Interviewer: The target, an ACT domain-containing protein, offers a strand edge with backbone groups to satisfy, beside greasy side chains and scattered charges. How does a minibinder meet that mixed chemistry?

The target sequence: MPSFETVAPRADVWHTANAHCRVKYRLLAEAEADLLCRALNLFALQGLMPEQVHVERQDELLTMEILIEGLSWHRAQVLAEKLRNLISVCSVDLQSADTAWAAPVQATA

The starting binder, 79 residues long: GKKISLSIDFSKISKEEIEKIAKKEGLKGSKENVWKYLLQVYLAALEELLGEKSIEEVAKNIGIDPKVIEEFRKILKNQ

In silico complex, binder last:
Amino acid sequence: MPSFETVAPRADVWHTANAHCRVKYRLLAEAEADLLCRALNLFALQGLMPEQVHVERQDELLTMEILIEGLSWHRAQVLAEKLRNLISVCSVDLQSADTAWAAPVQATA
Amino acid sequence: GKKISLSIDFSKISKEEIEKIAKKEGLKGSKENVWKYLLQVYLAALEELLGEKSIEEVAKNIGIDPKVIEEFRKILKNQ
Repeated sequence: MPSFETVAPRADVWHTANAHCRVKYRLLAEAEADLLCRALNLFALQGLMPEQVHVERQDELLTMEILIEGLSWHRAQVLAEKLRNLISVCSVDLQSADTAWAAPVQATA
Repeated sequence: GKKISLSIDFSKISKEEIEKIAKKEGLKGSKENVWKYLLQVYLAALEELLGEKSIEEVAKNIGIDPKVIEEFRKILKNQ
């Protein structure tokens, strides 16, 4: 399969700006104890509860994956920027994990 | 080893456990308040488990009773 569209090309995304979506954050950061608390607290301040959190630490490097639902894509992007602004965070990747996002297989019917 | 990992599935925390915590901590009103509290406790437990800081240090930084963090650690270990 060649590249998918690099932006959310589905019209229903902009029509449902307040619609909940399921997203995955992947953070790469220098390992510091308070980083995990600060990162997850950003979600807590929004009243959001992660579905799953996976954390790995190896040497000085920390990776953190957060699967979460109940926010709009716009809010997810705002939170990604706040995460990127945390001290010691090197990068944040935000991906859609919505099952409806995978619906192209079903839509071919 | 030098590599530490932890995975938590919050969807497996039962409604009964959520209700007990809400009642015990006086969290009235909404699921969001309960989730906000649990996330902060989970944060503290994670930082202690993965980091170089003590439970007391993490609890102070977040403003949570250390005993609450220990209780939540037991829930995490049972997953």

Designer: It lays its first strand against the target's strand, with backbone hydrogen bonds along target E51 to R57, while its second helix covers target L36, C37 and L40. All structures and outcomes here are computed, not measured.

Interviewer: Each variant is compared with the best binder so far, the template. What does E32N do in the second helix?

Designer: It is predicted to be harmless, with no real gain, so the template stays. Binder E32 only grazes target G47, and asparagine rests against it more fully. That contact seems to count for little.

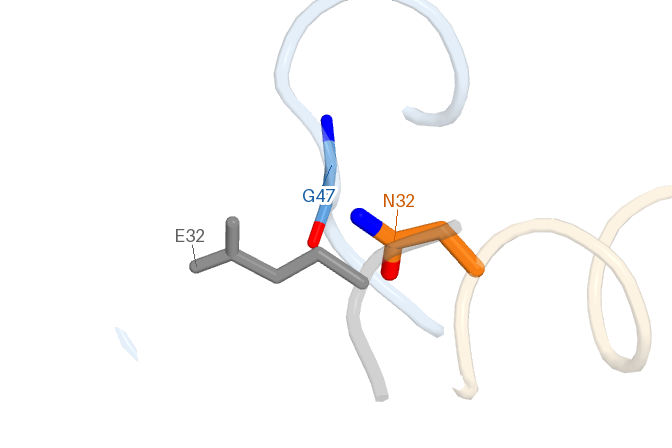
E32N near target G47, with the old side chain gray, the new one orange and the target blue. These views use one predicted model apiece and draw its polar contacts as dashes; the text counts only contacts that most of the models share.

Interviewer: And L6M, in the first strand?

Designer: Predicted binding is much stronger, and this becomes the template. Both residues make a backbone hydrogen bond with target V55. Elsewhere, binder S7 and I8 now pack against target H54 and V53, and binder G1 bonds to target D59, though contacts with target P50 and A44 drop away. Flexible, unbranched methionine may let the paired strands settle together better.

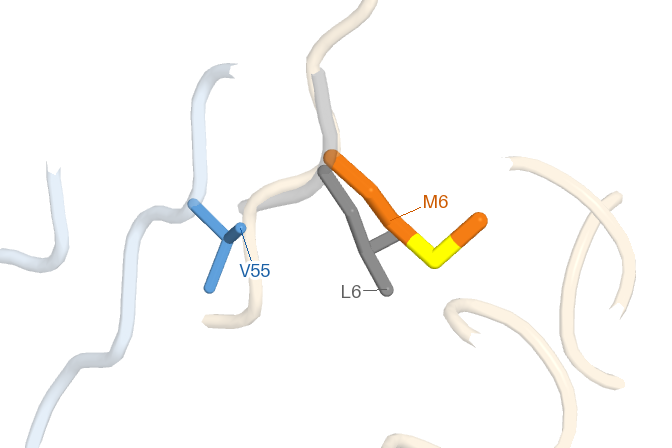
L6M beside target V55.

Interviewer: What about E47P, in the second helix?

Designer: It is expected to hurt badly. Binder E47 lies against target A33, but with proline the complex has no reliable arrangement. Proline lacks the amide hydrogen a helix needs, so it probably distorts this one.

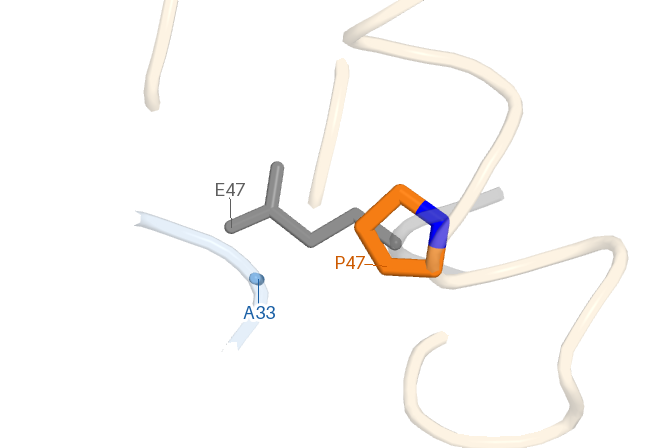
E47P near target A33.

Interviewer: How does M6A fare?

Designer: It underperforms heavily in silico. The backbone bond to target V55 survives, but binder G1 loses target D59 and binder I8 stops packing against target V53. Both contacts arrive with methionine, suggesting that its side chain helps seat the whole strand.

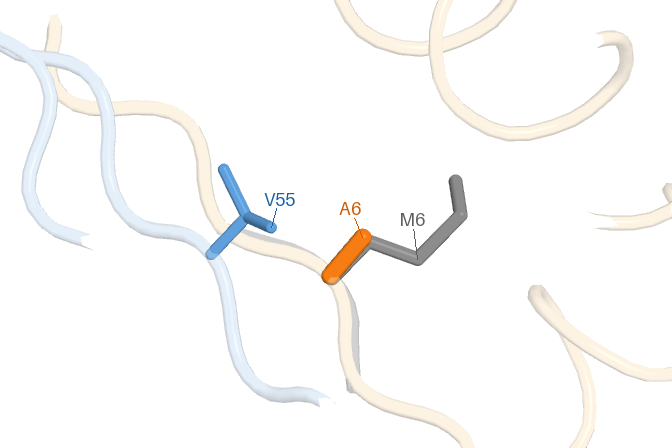
M6A beside target V55.

Interviewer: Suppose the strand takes I4V+D9E?

Designer: Predicted binding is weaker. Binder V4 keeps the backbone bond to target R57. Binder E9 still touches target Q52 but lacks aspartate's hydrogen bond to it, and no longer sits near the like-charged target E51. Binder I8 also loses its packing against target V53. Those losses may outweigh the eased repulsion, though neither substitution can be blamed alone.

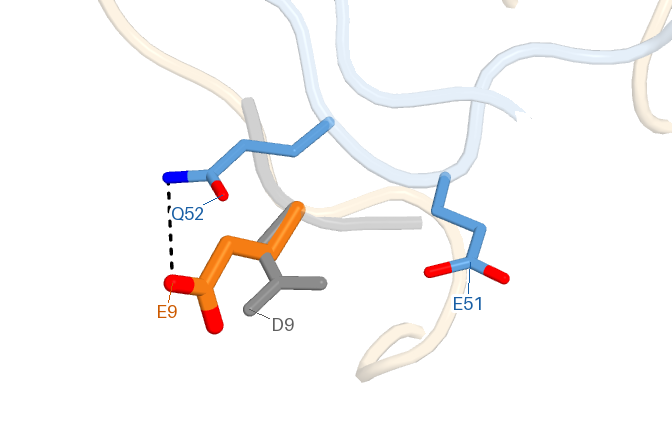
D9E with target E51 and Q52.

Interviewer: And S5V+F10V, in the strand and the loop after it?

Designer: That variant is far less likely to bind, by the model. In the template, binder S5 touches target E56, while binder F10 packs against target E51 and pairs with its backbone. The variant cannot be placed with confidence. Losing the aromatic ring is one plausible cause, but so is putting a greasy group beside a glutamate.

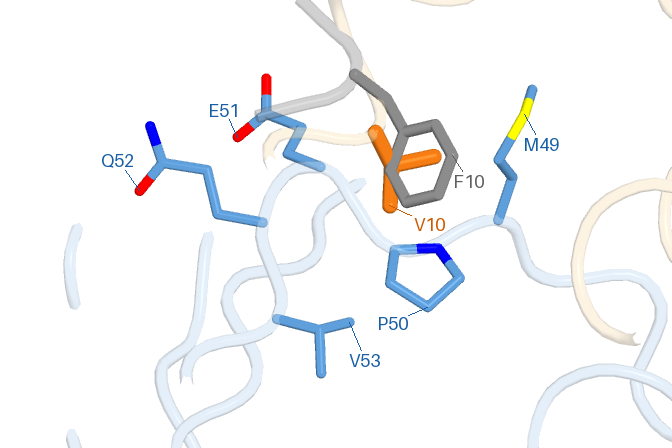
F10V with target M49 through V53.

Interviewer: What does S5H do by itself?

Designer: It is predicted to be harmful. Histidine touches target E56 as serine does, while target M49 trades its contact with binder E32 for one with binder F10. The contacts don't clearly explain the decline.

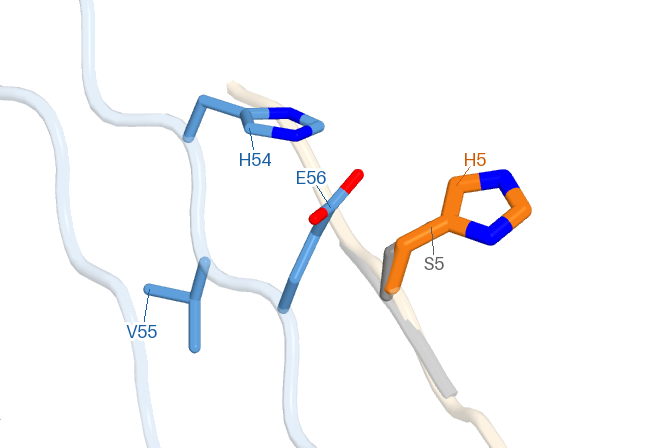
S5H with target H54, V55 and E56.

Interviewer: How about F10V+E52D, both in binder loops?

Designer: Predicted binding is much weaker, and no dependable complex emerges. Binder E52 normally touches target A33 and forms a salt bridge with target R57, which shorter aspartate might struggle to reach. Binder F10 also gives up the ring beside target E51. Both variants containing F10V fare poorly, which casts suspicion on it without isolating it.

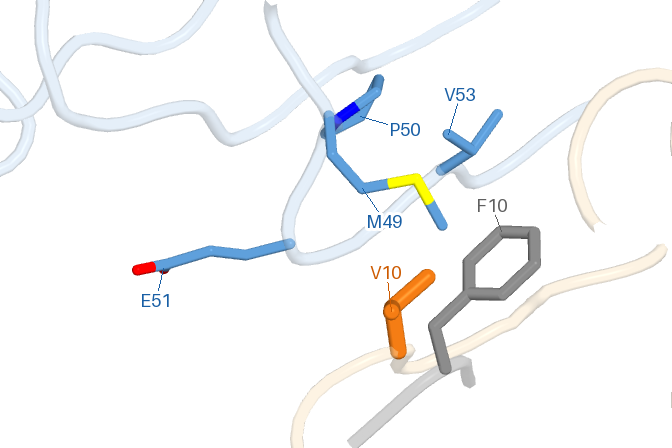
F10V with target M49, P50, E51 and V53.

Interviewer: What happens with G1K+D9Q?

Designer: The pair is expected to hurt greatly, leaving the binder's placement uncertain. In the template, binder G1 hydrogen-bonds through its backbone to target D59, and binder D9 bonds to target Q52 near target E51. Adding a positive charge near one acid and removing a negative charge near another looks favorable, so simple charge matching doesn't explain this.

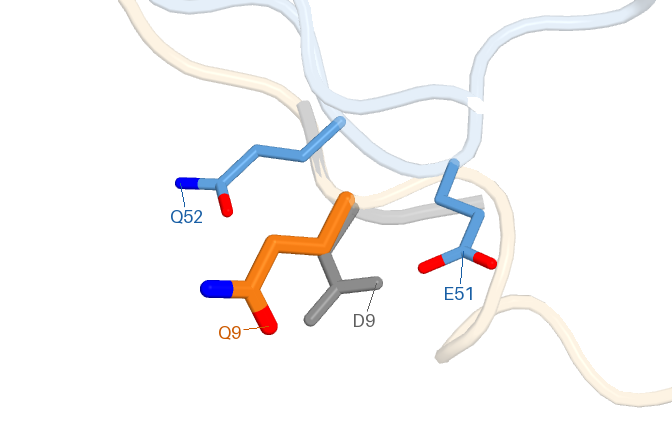
D9Q with target E51 and Q52.

Interviewer: And F10D+Y42V, in the loop and second helix?

Designer: It underperforms severely in silico, with no convincing docked arrangement. Binder F10 ordinarily lies against target E51, and binder Y42 packs against target V53 and hydrogen-bonds to its backbone. Aspartate may repel that glutamate, and valine may leave a gap. Either could be responsible.

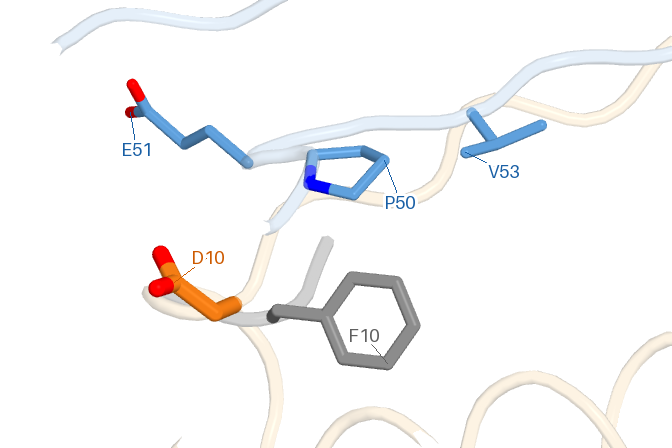
F10D, overlaid on the earlier design's pose, with target P50, E51 and V53.

Interviewer: What about I8L, in the strand?

Designer: By the model, it is much less likely to bind. Leucine keeps the backbone bond to target V53 but loses isoleucine's packing there. Binder S7 stops packing against target H54, and binder G1 loses target D59. The two side chains are isomers, so shape seems to matter: isoleucine branches next to the backbone, which suits strands.

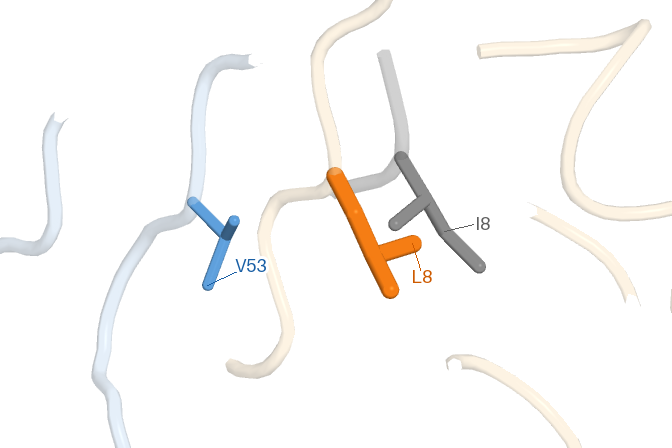
I8L beside target V53.

Interviewer: How does G1S+W35E do, at the chain's start and in the second helix?

Designer: It is predicted to be helpful, and both substitutions join L6M in the template. Serine keeps the backbone bond to target D59 and adds a side-chain hydrogen bond to it. Binder W35 covers target M49 and P50, whereas glutamate touches only the methionine, which binder F10 and L39 now also contact. The gain could come from the new bond, the repacking or both.

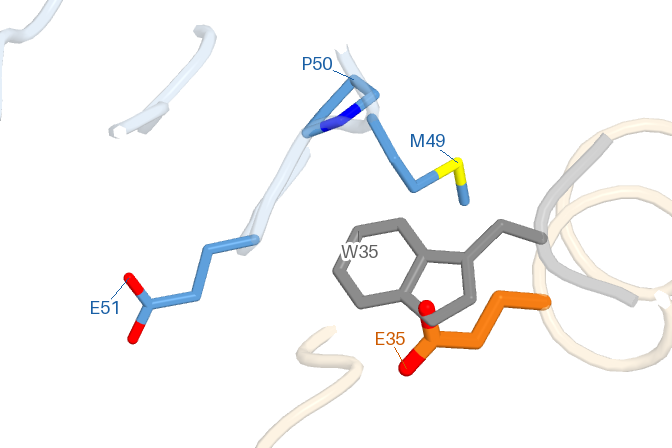
W35E with target M49, P50 and E51.

Interviewer: And L50F, toward the end of that helix?

Designer: It outperforms the template in silico and is carried forward. Leucine touches target R57 and makes a backbone hydrogen bond to it. Phenylalanine gives up that bond but lies against target V55, R57 and L62, so the larger ring probably fills a hydrophobic patch. Binder S1 and K3 also gain contacts with target Q58.

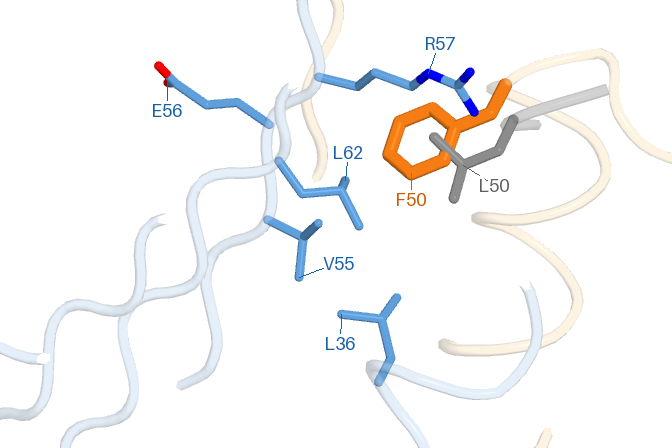
L50F with target L36, V55, E56, R57 and L62.

Interviewer: What does Y42F do?

Designer: Predicted binding is about the same, and the template keeps tyrosine. Its hydroxyl bonds to the backbone of target V53 and V55. Phenylalanine loses those bonds but still packs against both valines, suggesting that the ring does most of the work.

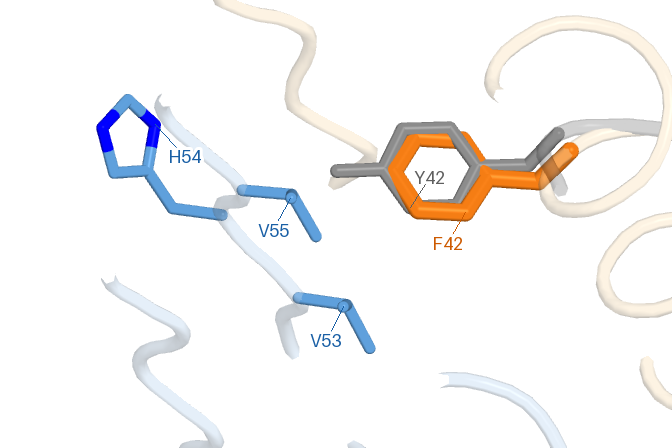
Y42F with target V53, H54 and V55.

Interviewer: And I8F+F10N?

Designer: That pair is predicted to be very harmful, and the binder finds no trustworthy position. In the template, binder I8 packs against target V53 and binder F10 against target M49. A ring may crowd the first site, and polar asparagine may cover the second poorly, but their effects can't be separated.

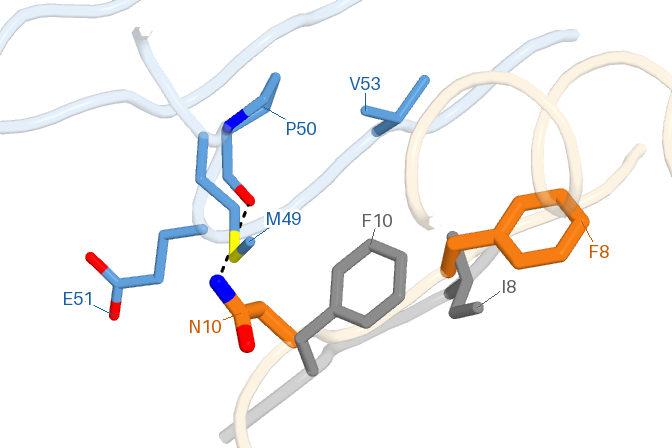
I8F+F10N with target M49, P50, E51 and V53.

Interviewer: What about L43A, in the second helix?

Designer: Predicted binding is far weaker. Leucine spans target L36, C37 and L40, while alanine no longer reaches target L36. Contacts shift elsewhere too, with binder S1 losing hydrogen bonds and binder K2 pairing with target D59. Leucine's bulk probably helps seat the binder against the target helix.

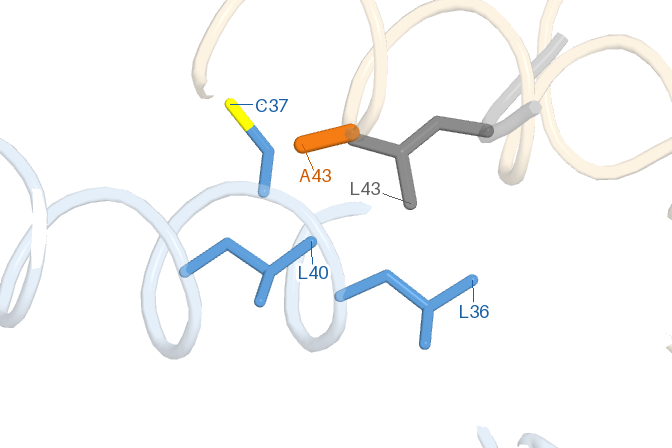
L43A with target L36, C37 and L40.

Interviewer: Which design comes out best overall?

Designer: The one carrying G1S+L6M+W35E+L50F. Its predicted binding is much stronger than the starting design's, and its interface is modelled with confidence.

Its sequence: SKKISMSIDFSKISKEEIEKIAKKEGLKGSKENVEKYLLQVYLAALEELFGEKSIEEVAKNIGIDPKVIEEFRKILKNQ

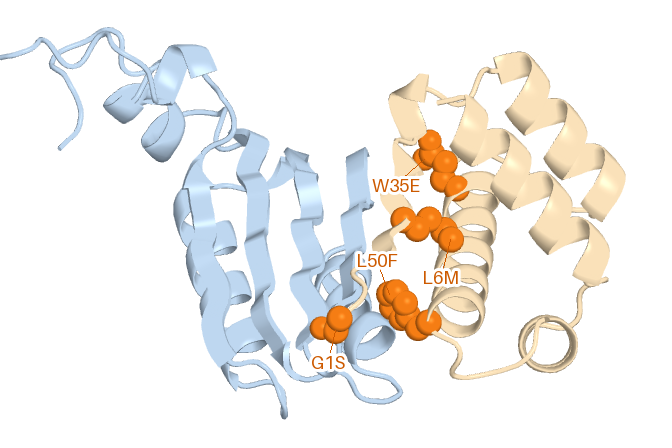
The final complex, with the target pale blue, the binder pale orange and side chains that differ from the start as orange spheres.

Interviewer: So what does this target want from a binder?

Designer: The predictions favor backbone pairing from binder positions 4, 6, 8 and 10 to target R57, V55, V53 and E51, backed by well-fitted side chains. That means methionine over leucine or alanine at binder position 6, isoleucine over leucine at 8, and serine over histidine at 5. Phenylalanine at 10 looks valuable, although it is only ever changed alongside another residue.

On the binder's helix, they favor an aromatic ring at 42 over target V53 and V55, leucine at 43 against the target helix, and phenylalanine at 50 reaching target V55 and L62. Around that core, the best design has polar links from binder S1, D9 and E52 to target D59, Q52 and R57, though their separate worth is unresolved, as is that of binder E35.

The predictions argue against proline in the binding helix, against shrinking the hydrophobic anchors, and against assuming that a similar side chain or a better-matched charge will fit.